Sequence changes in an antibody Fv directed at a Nocardia DUF2283 protein

A site that mixes nonpolar side chains with charged ones poses a double problem: a binder must cover the nonpolar surface while giving the polar groups either a partner or access to water. The site considered here, on a DUF2283 domain-containing protein from Nocardia, is of this kind. Its strands place alanine, proline and tyrosine among hydroxyl and acidic groups, and its loops add leucine, isoleucine and arginine.

The target sequence, which may be one domain of the protein: MTGTPQHSFIGELTWDRRADAAYLAIASGEPGPRRAASTLPVENKDGELVAALDFASDGTLLGVELLDAATQLTAAMKSAAIDITDGRPAS

The starting antibody Fv: VH: QVQLQQSGPRLVRPSQTLSLTCAISGDSIVSDDGFSSWIRQSPSRGLEWLGRTYPDDPEDNEYAVSVKSRITVNPDTSRNQFTLQLNSVTPEDTALYYCARGPDKILRFLFAYWGQGTLVTVSS VL: QSALTQPASVSGSPGQSITISCTGTSSDPNLLSFLTWYQQHPDKAPKVLLYYVDRRLSGVSSRFSGSKSGNTASLTISGLQAEDQADYHCSSNPDFTTWVFGGGTKLTVL

Computed backbone of the complex, before any changes:
Amino acid sequence: MTGTPQHSFIGELTWDRRADAAYLAIASGEPGPRRAASTLPVENKDGELVAALDFASDGTLLGVELLDAATQLTAAMKSAAIDITDGRPAS
Amino acid sequence: QVQLQQSGPRLVRPSQTLSLTCAISGDSIVSDDGFSSWIRQSPSRGLEWLGRTYPDDPEDNEYAVSVKSRITVNPDTSRNQFTLQLNSVTPEDTALYYCARGPDKILRFLFAYWGQGTLVTVSS
Amino acid sequence: QSALTQPASVSGSPGQSITISCTGTSSDPNLLSFLTWYQQHPDKAPKVLLYYVDRRLSGVSSRFSGSKSGNTASLTISGLQAEDQADYHCSSNPDFTTWVFGGGTKLTVL
Repeated sequence: MTGTPQHSFIGELTWDRRADAAYLAIASGEPGPRRAASTLPVENKDGELVAALDFASDGTLLGVELLDAATQLTAAMKSAAIDITDGRPAS
Repeated sequence: QVQLQQSGPRLVRPSQTLSLTCAISGDSIVSDDGFSSWIRQSPSRGLEWLGRTYPDDPEDNEYAVSVKSRITVNPDTSRNQFTLQLNSVTPEDTALYYCARGPDKILRFLFAYWGQGTLVTVSS
Repeated sequence: QSALTQPASVSGSPGQSITISCTGTSSDPNLLSFLTWYQQHPDKAPKVLLYYVDRRLSGVSSRFSGSKSGNTASLTISGLQAEDQADYHCSSNPDFTTWVFGGGTKLTVL
């Protein structure tokens, strides 16, 4: 299923079921934190906010917030997502 | 489950330093990417964001312009806490002080968790 | 001088619908895109009511709804109840460095 190296750029996927939102982080490959410097809203044709794209200060993609997550996540994504509805799971 | 507990003195004299501590339980401050902030509230100014900390890189902390010259927010990852220090206070710093925190990157534009509030009076 | 302006007070009777406005003082489109509404009862900390203009957290009554048009976001409370008597604040973080809050609106239920 996931034998290709192409998704090595995929960082953590988190899912908050209470908010029906998910966050797909994009790994930078560099040490240290990257911080959001801009966010672009993504609206459907009816003007509803369905996602947001976060960019770091260097213009690179930081992550994608999905705001209709139960519908937008594939079954594989749901299986892989870290459920954070009640806080992050303890290790 | 996530809870924020504030502590610190409630009376501070003019020109002294206001110092408050916020202890986090139910989550770790080291997972924080700028989600931990101090906010104050007064009848004249309403809610006013003061500053936030980046626990892994506190030199990158961000502060409101109105207090930037007097404020420091210090994370203490070993105690899972963060502190507010506001120097050279005047009676205009009298307010109800809150620590507040977002849950994660998902809801980065809001504060889901708030401390109980500490009414600080600056008076001689 | 807040970038977000709210009326100081609003009142209504049980069963009515009321609307609280939050108007931006600039035309920055990001000012209202990620707007959050907080409810604050006396002696309590604020709690999130709506986020991203119109989205409710699980457990928030569907009597609370949000919208925006032009440079104004609105919180509407339908079927007004006594426990809705509280302060209401709008908030945004348009530049990722500072949060702005509206001045707050005191809702009185008569």

All structures and effects on binding are computed predictions, not measurements. Heavy- and light-chain residues carry the prefixes H: and L:, and target residues carry none. Numbering runs sequentially along each chain rather than by an antibody scheme. Each variant is compared with the parent sequence, meaning the best design up to that point.

In the starting model, CDR-H3 lies against the strand bearing A21, A22 and Y23 and forms salt bridges with D54 and R88, while the other heavy-chain CDRs meet R35. The light chain covers A36 to T39, P41, L49 and L67, and reaches R18 and A19.

1. H:Y54E is predicted to weaken binding and is not retained. The CDR-H2 glutamate rests against R35, as the tyrosine does, but forms no salt bridge with it. Elsewhere, H:D104 loses its salt bridge to R88 and approaches the like-charged D16, and L:Y52 loses its hydrogen bond to E65, although L:K68 pairs with E43. An aromatic face may suit this arginine better than another negative charge.

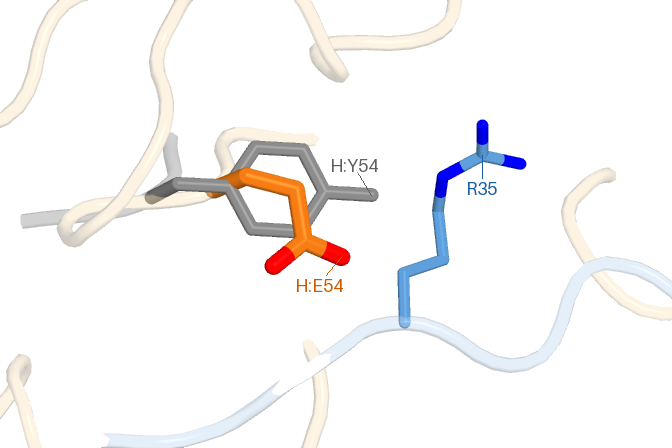
H:Y54E beside R35, with the old side chain in gray, the new one in orange and the target in blue. The close-ups each come from a single predicted structure, whose polar contacts are dashed; the discussion ignores those that don't recur across predictions.

2. With L:F96N, predicted affinity increases. The CDR-L3 phenylalanine lies along A36, A37, S38 and T39. Asparagine stays against A36 to S38 and makes a hydrogen bond to T39, while L:N30 gains one to the T39 backbone. This partly polar stretch appears better served by an amide than by a ring that can only cover it. The variant becomes the parent sequence.

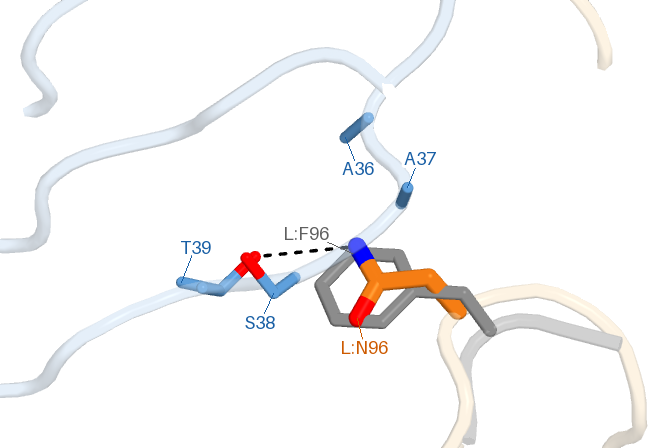
L:F96N with target residues A36, A37, S38 and T39.

3. L:R55K leaves predicted affinity about the same. The CDR-L2 arginine hydrogen-bonds to the backbones of L49 and L67 and leans on L67. Lysine keeps the bond to L49 and touches both leucines, which may offset the lost bond to L67. The salt bridge from H:D33 to R35 also disappears. The parent sequence keeps arginine.

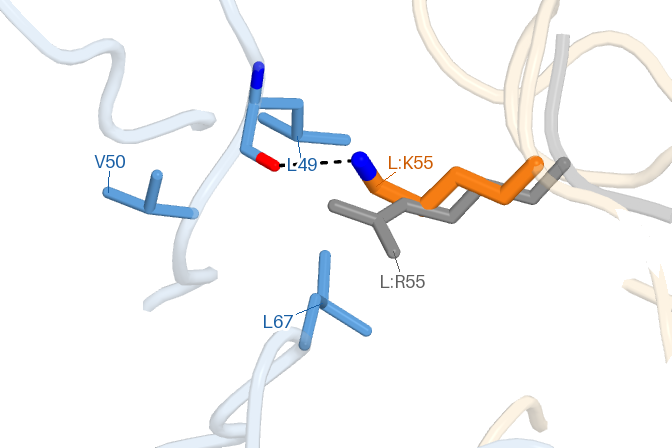
L:R55K with target residues L49, V50 and L67.

4. For H:D27S/L:R55E, predicted affinity decreases, and neither change is kept. H:D27 only grazes R88, and its replacement makes no lasting contact. L:E55 gives up the arginine's contacts with L49 and L67, and L:Y52 no longer rests on E65. Because a carboxylate cannot donate hydrogen bonds to backbone carbonyls and may repel them, the light-chain change is a plausible cause, though it is not tested alone.

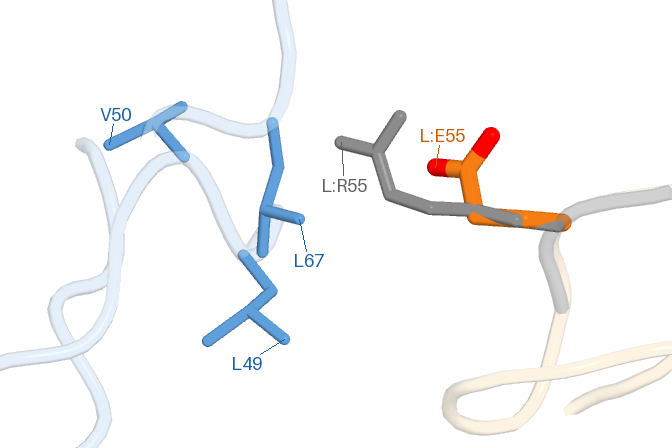
L:R55E with target residues L49, V50 and L67.

5. H:E59S/H:R108K/L:S33T is predicted to strengthen binding, and all three changes enter the parent sequence. In CDR-H3, lysine preserves the arginine's hydrogen bond to T39 and salt bridge with D54. In CDR-L1, threonine sits against P41 as serine does, and neither residue at H:59 holds a contact with the target. Nearby, H:D56 replaces H:D57 as a salt-bridge partner of R35, while L:Y52 loses its packing against E65. These largely similar contacts neither explain the gain nor assign it to one change.

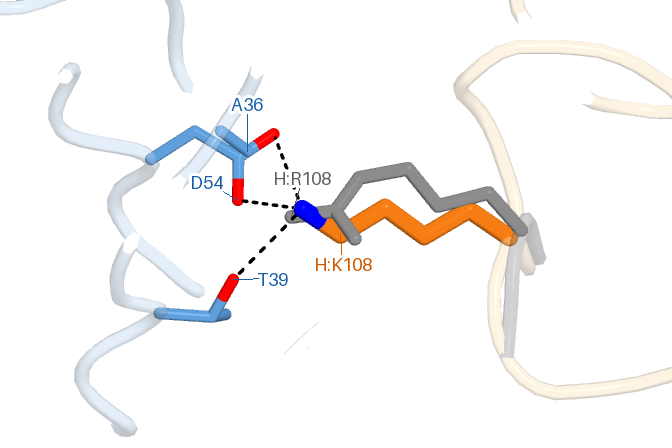
H:R108K with target residues A36, T39 and D54.

6. H:D104Q/H:I106H has little effect on predicted affinity and is not adopted. Glutamine gives up the aspartate's salt bridge with R88 and its contact with I84, merely brushing R35. Histidine leaves T14, W15, A21 and A22, but stays against D16, Y23 and I84, reaches E65 and hydrogen-bonds to D16. H:D33 meanwhile switches from R35 to R88. The new polar contacts may compensate for those that CDR-H3 loses.

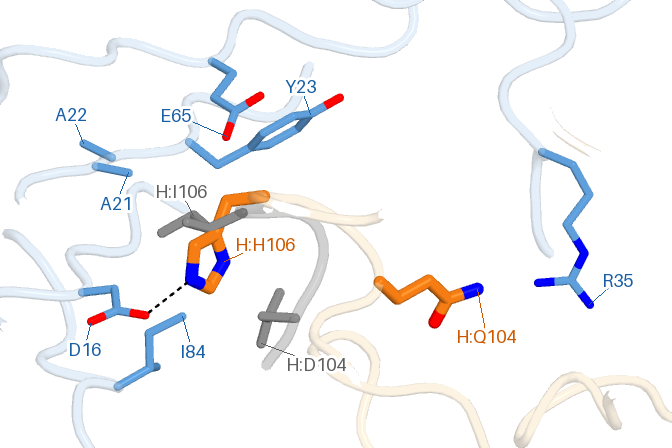
H:D104Q/H:I106H with target residues D16, A21, A22, Y23, R35, E65 and I84.

7. Predicted affinity is essentially unchanged by H:K105G/H:L107A, so the parent sequence stands. Shortening these CDR-H3 residues removes the lysine's contact with Y23, along with the leucine's contact with A19 and backbone hydrogen bond to E65. H:D104 also parts from I84 and R88, and H:D33 from R35. In possible compensation, E65 gains a salt bridge from H:K108 and packing from H:I106 and L:Y52.

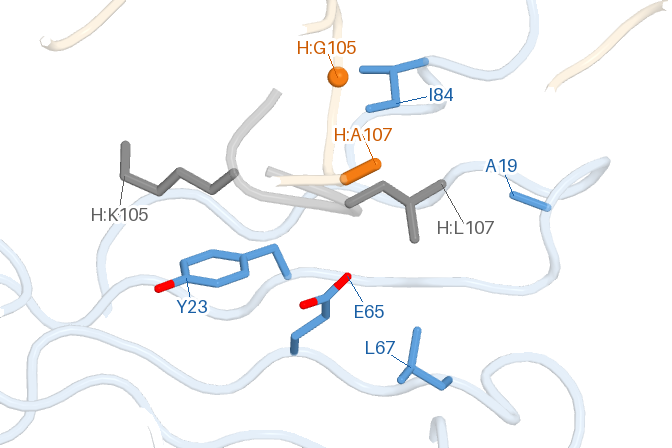
H:K105G/H:L107A with target residues A19, Y23, E65, L67 and I84.

8. H:Y54W/L:F34Q is predicted to weaken binding greatly and is discarded. Tryptophan keeps the tyrosine's contact with R35. In CDR-L1, however, phenylalanine spans T39, P41, L49 and A52, whereas glutamine scarcely reaches T39. The hydrogen bond from H:K108 to T39 is among the other losses. Uncovering this mostly nonpolar patch is a likely cost, but the bulkier ring at H:54 could also contribute.

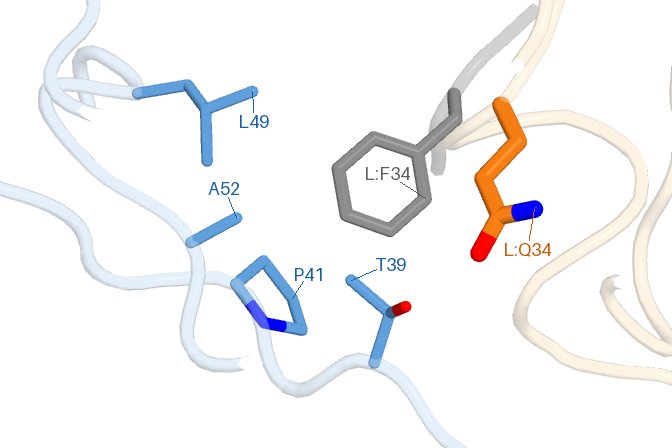
L:F34Q with target residues T39, P41, L49 and A52.

9. With H:G26D/H:Y54H, predicted affinity decreases, and the parent sequence is kept. The CDR-H1 glycine lightly touches D86, G87 and R88, but aspartate makes no stable contact. Histidine does not maintain the tyrosine's packing against R35, and H:D56 loses its salt bridge to that residue. Either a looser hold on R35 or an acid placed near D86 could account for the decline.

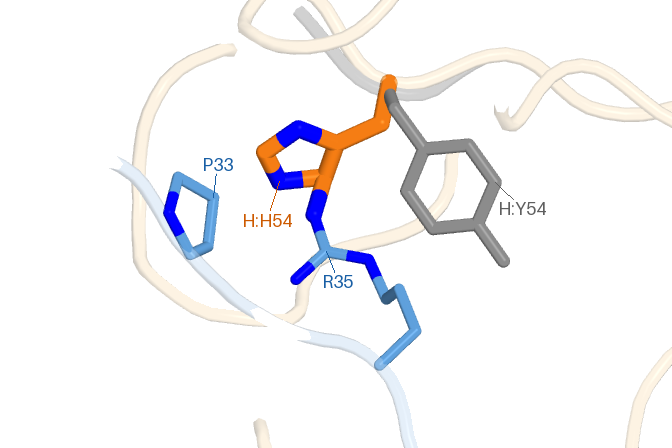
H:Y54H with target residues P33 and R35.

10. H:I106L/L:F34V/L:S58P sharply decreases predicted affinity and is not carried forward. Leucine stays on A21 to Y23 and I84, exchanging T14 to D16 for E65, and proline adds A19 to the serine's contact with R18. Valine loses the whole patch covered by L:F34, while R35 loses contacts with H:D33 and H:D60. Together with variant 8, this suggests that L:34 needs reach as well as nonpolar character, although neither variant isolates that position.

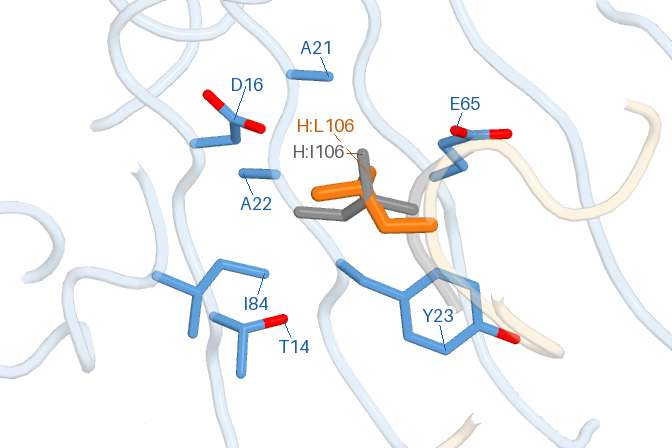
H:I106L with target residues T14, D16, A21, A22, Y23, E65 and I84.

11. H:G34Y/H:Y54F is predicted to strengthen binding and becomes the parent sequence. Phenylalanine lies against R35 as tyrosine does, so that contact needs no hydroxyl. At H:34 in CDR-H1, neither glycine nor tyrosine makes a persistent target contact. Elsewhere, H:K108 gains a salt bridge with E65, L:Y52 settles against E65, and H:D33 moves from R35 to R88. Packing of H:D60 on R35 and of H:D104 on I84 is lost. The benefit may therefore be indirect.

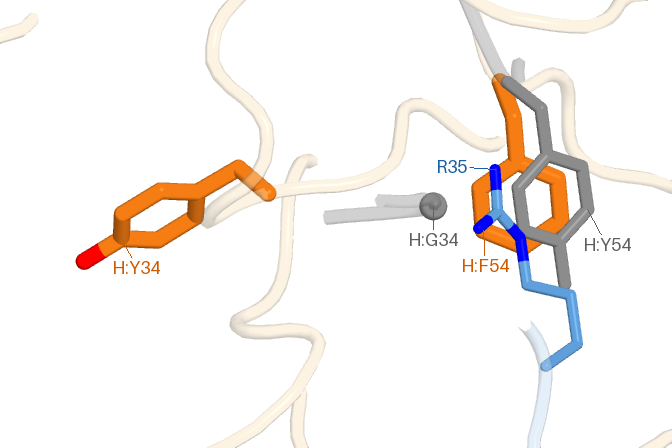
H:G34Y/H:Y54F with target residue R35.

12. After L:R55M, predicted affinity holds roughly steady, and the change is not adopted. Methionine lies against L49 and L67 but cannot make the arginine's hydrogen bonds to their backbones. Those bonds thus seem replaceable by nonpolar contact from a long, flexible side chain, in keeping with the result for lysine in variant 3.

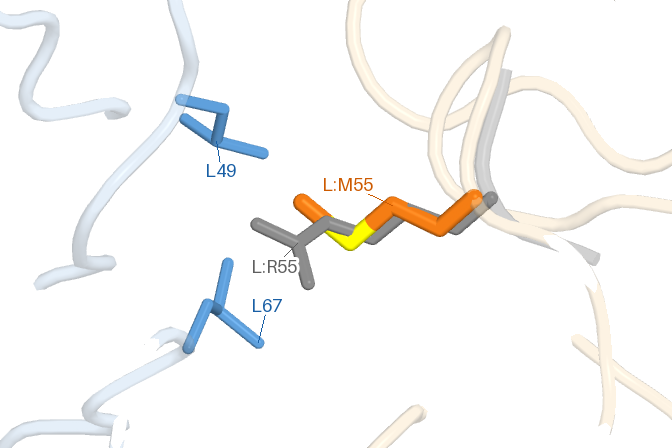
L:R55M with target residues L49 and L67.

13. The reversion H:F54Y makes no appreciable difference to predicted affinity, and phenylalanine stays. Both rings rest on R35, and with tyrosine H:D60 again packs against it. Since the rings are about equivalent here, the gain in variant 11 most likely comes from H:G34Y. No direct contact explains that effect, although replacing a glycine could restrict the shape of the loop.

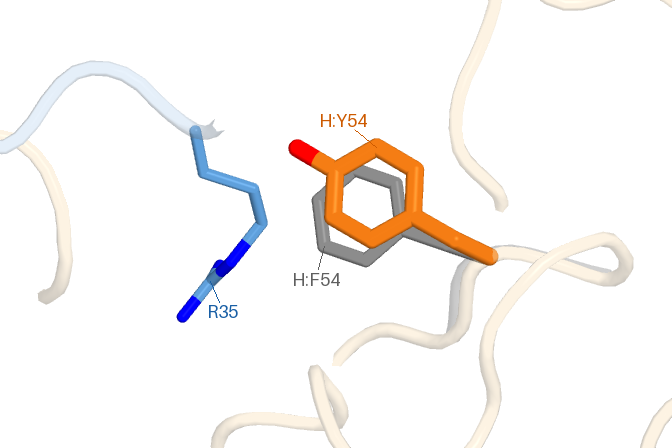
H:F54Y with target residue R35.

14. H:K105G/L:R55K is predicted to weaken binding and is set aside. Glycine only skims Y23 and E65, where lysine packs against Y23. L:K55 touches both leucines but lacks the hydrogen bond to L67, and L:Y51 gains one to the A19 backbone. Both changes appear in earlier neutral variants, so their cost seems to depend on context. One difference is that H:K108 loses its salt bridge with E65 here, whereas in variant 7 it gains it.

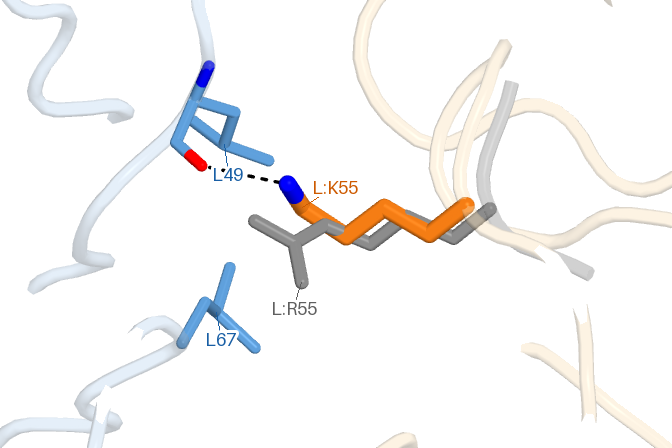
L:R55K with target residues L49 and L67.

15. With H:K105M/L:R55Y, predicted affinity decreases, leaving the parent sequence in place. Methionine preserves the contact with Y23 and removes a positive charge from the vicinity of R88. Tyrosine keeps the hydrogen bond to L49 and the packing on L67, but not the bond to the L67 backbone. A rigid ring may fit there less well than a flexible chain, though the two changes cannot be separated.

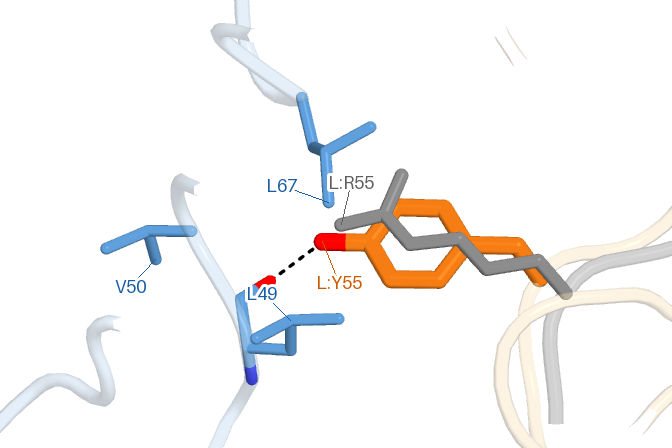
L:R55Y with target residues L49, V50 and L67.

16. H:I106L alone leaves predicted affinity about level and is not retained. Like isoleucine, leucine covers A21, A22 and Y23, and its added contacts with E65 and I84 bring no evident benefit. This surface seems to accept either branched side chain, which points to the light-chain changes as the source of the loss in variant 10, albeit in a different parent sequence.

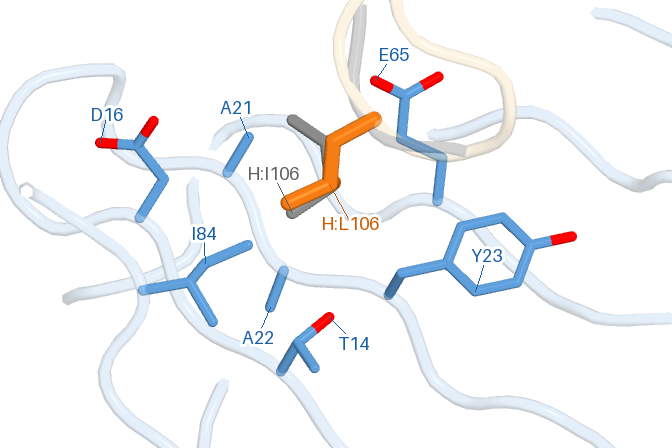
H:I106L with target residues T14, D16, A21, A22, Y23, E65 and I84.

The best design overall is variant 11, which carries H:G34Y/H:Y54F/H:E59S/H:R108K/L:S33T/L:F96N. Its predicted affinity is far higher than that of the starting Fv, and its interface is modelled with confidence.

The final sequence: VH: QVQLQQSGPRLVRPSQTLSLTCAISGDSIVSDDYFSSWIRQSPSRGLEWLGRTFPDDPSDNEYAVSVKSRITVNPDTSRNQFTLQLNSVTPEDTALYYCARGPDKILKFLFAYWGQGTLVTVSS VL: QSALTQPASVSGSPGQSITISCTGTSSDPNLLTFLTWYQQHPDKAPKVLLYYVDRRLSGVSSRFSGSKSGNTASLTISGLQAEDQADYHCSSNPDNTTWVFGGGTKLTVL

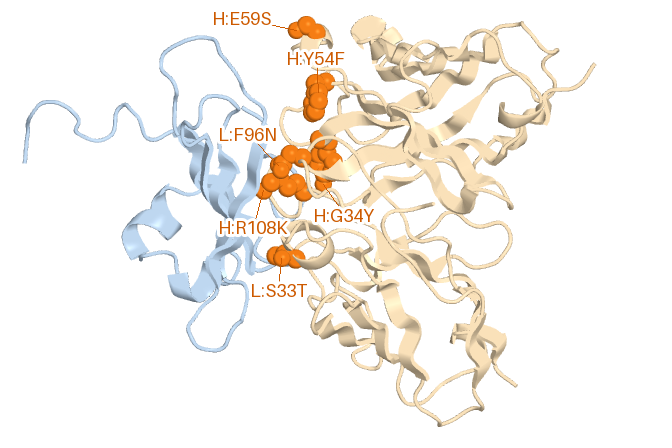
The whole final complex, with the target in pale blue, the binder in pale orange and the side chains that differ from the start as orange spheres.

For this target, the predictions favor a binder that covers the nonpolar patches with side chains large enough to span them. These are phenylalanine at L:34 over T39, P41 and A52, isoleucine or leucine at H:106 over A21 to Y23, and phenylalanine or tyrosine at H:54 against R35. H:F109 on T39 and L:Y52 on L49, E65 and L67 also carry the interface, though neither is varied. Among polar contacts, the predictions favor asparagine at L:96 for its hydrogen bond to T39 and a positive side chain at H:108 facing D54 and E65, with acidic residues near R35 and R88. At L:55, arginine, lysine and methionine are each tolerated as long, flexible partners for L49 and L67, and tyrosine at H:34 appears to help indirectly.

The predictions disfavor glutamate at H:54. On the less direct evidence of combined changes, they also argue against histidine there, glutamate or tyrosine at L:55, changing H:K105 and L:R55 together, and above all replacing L:F34 with a smaller or polar side chain.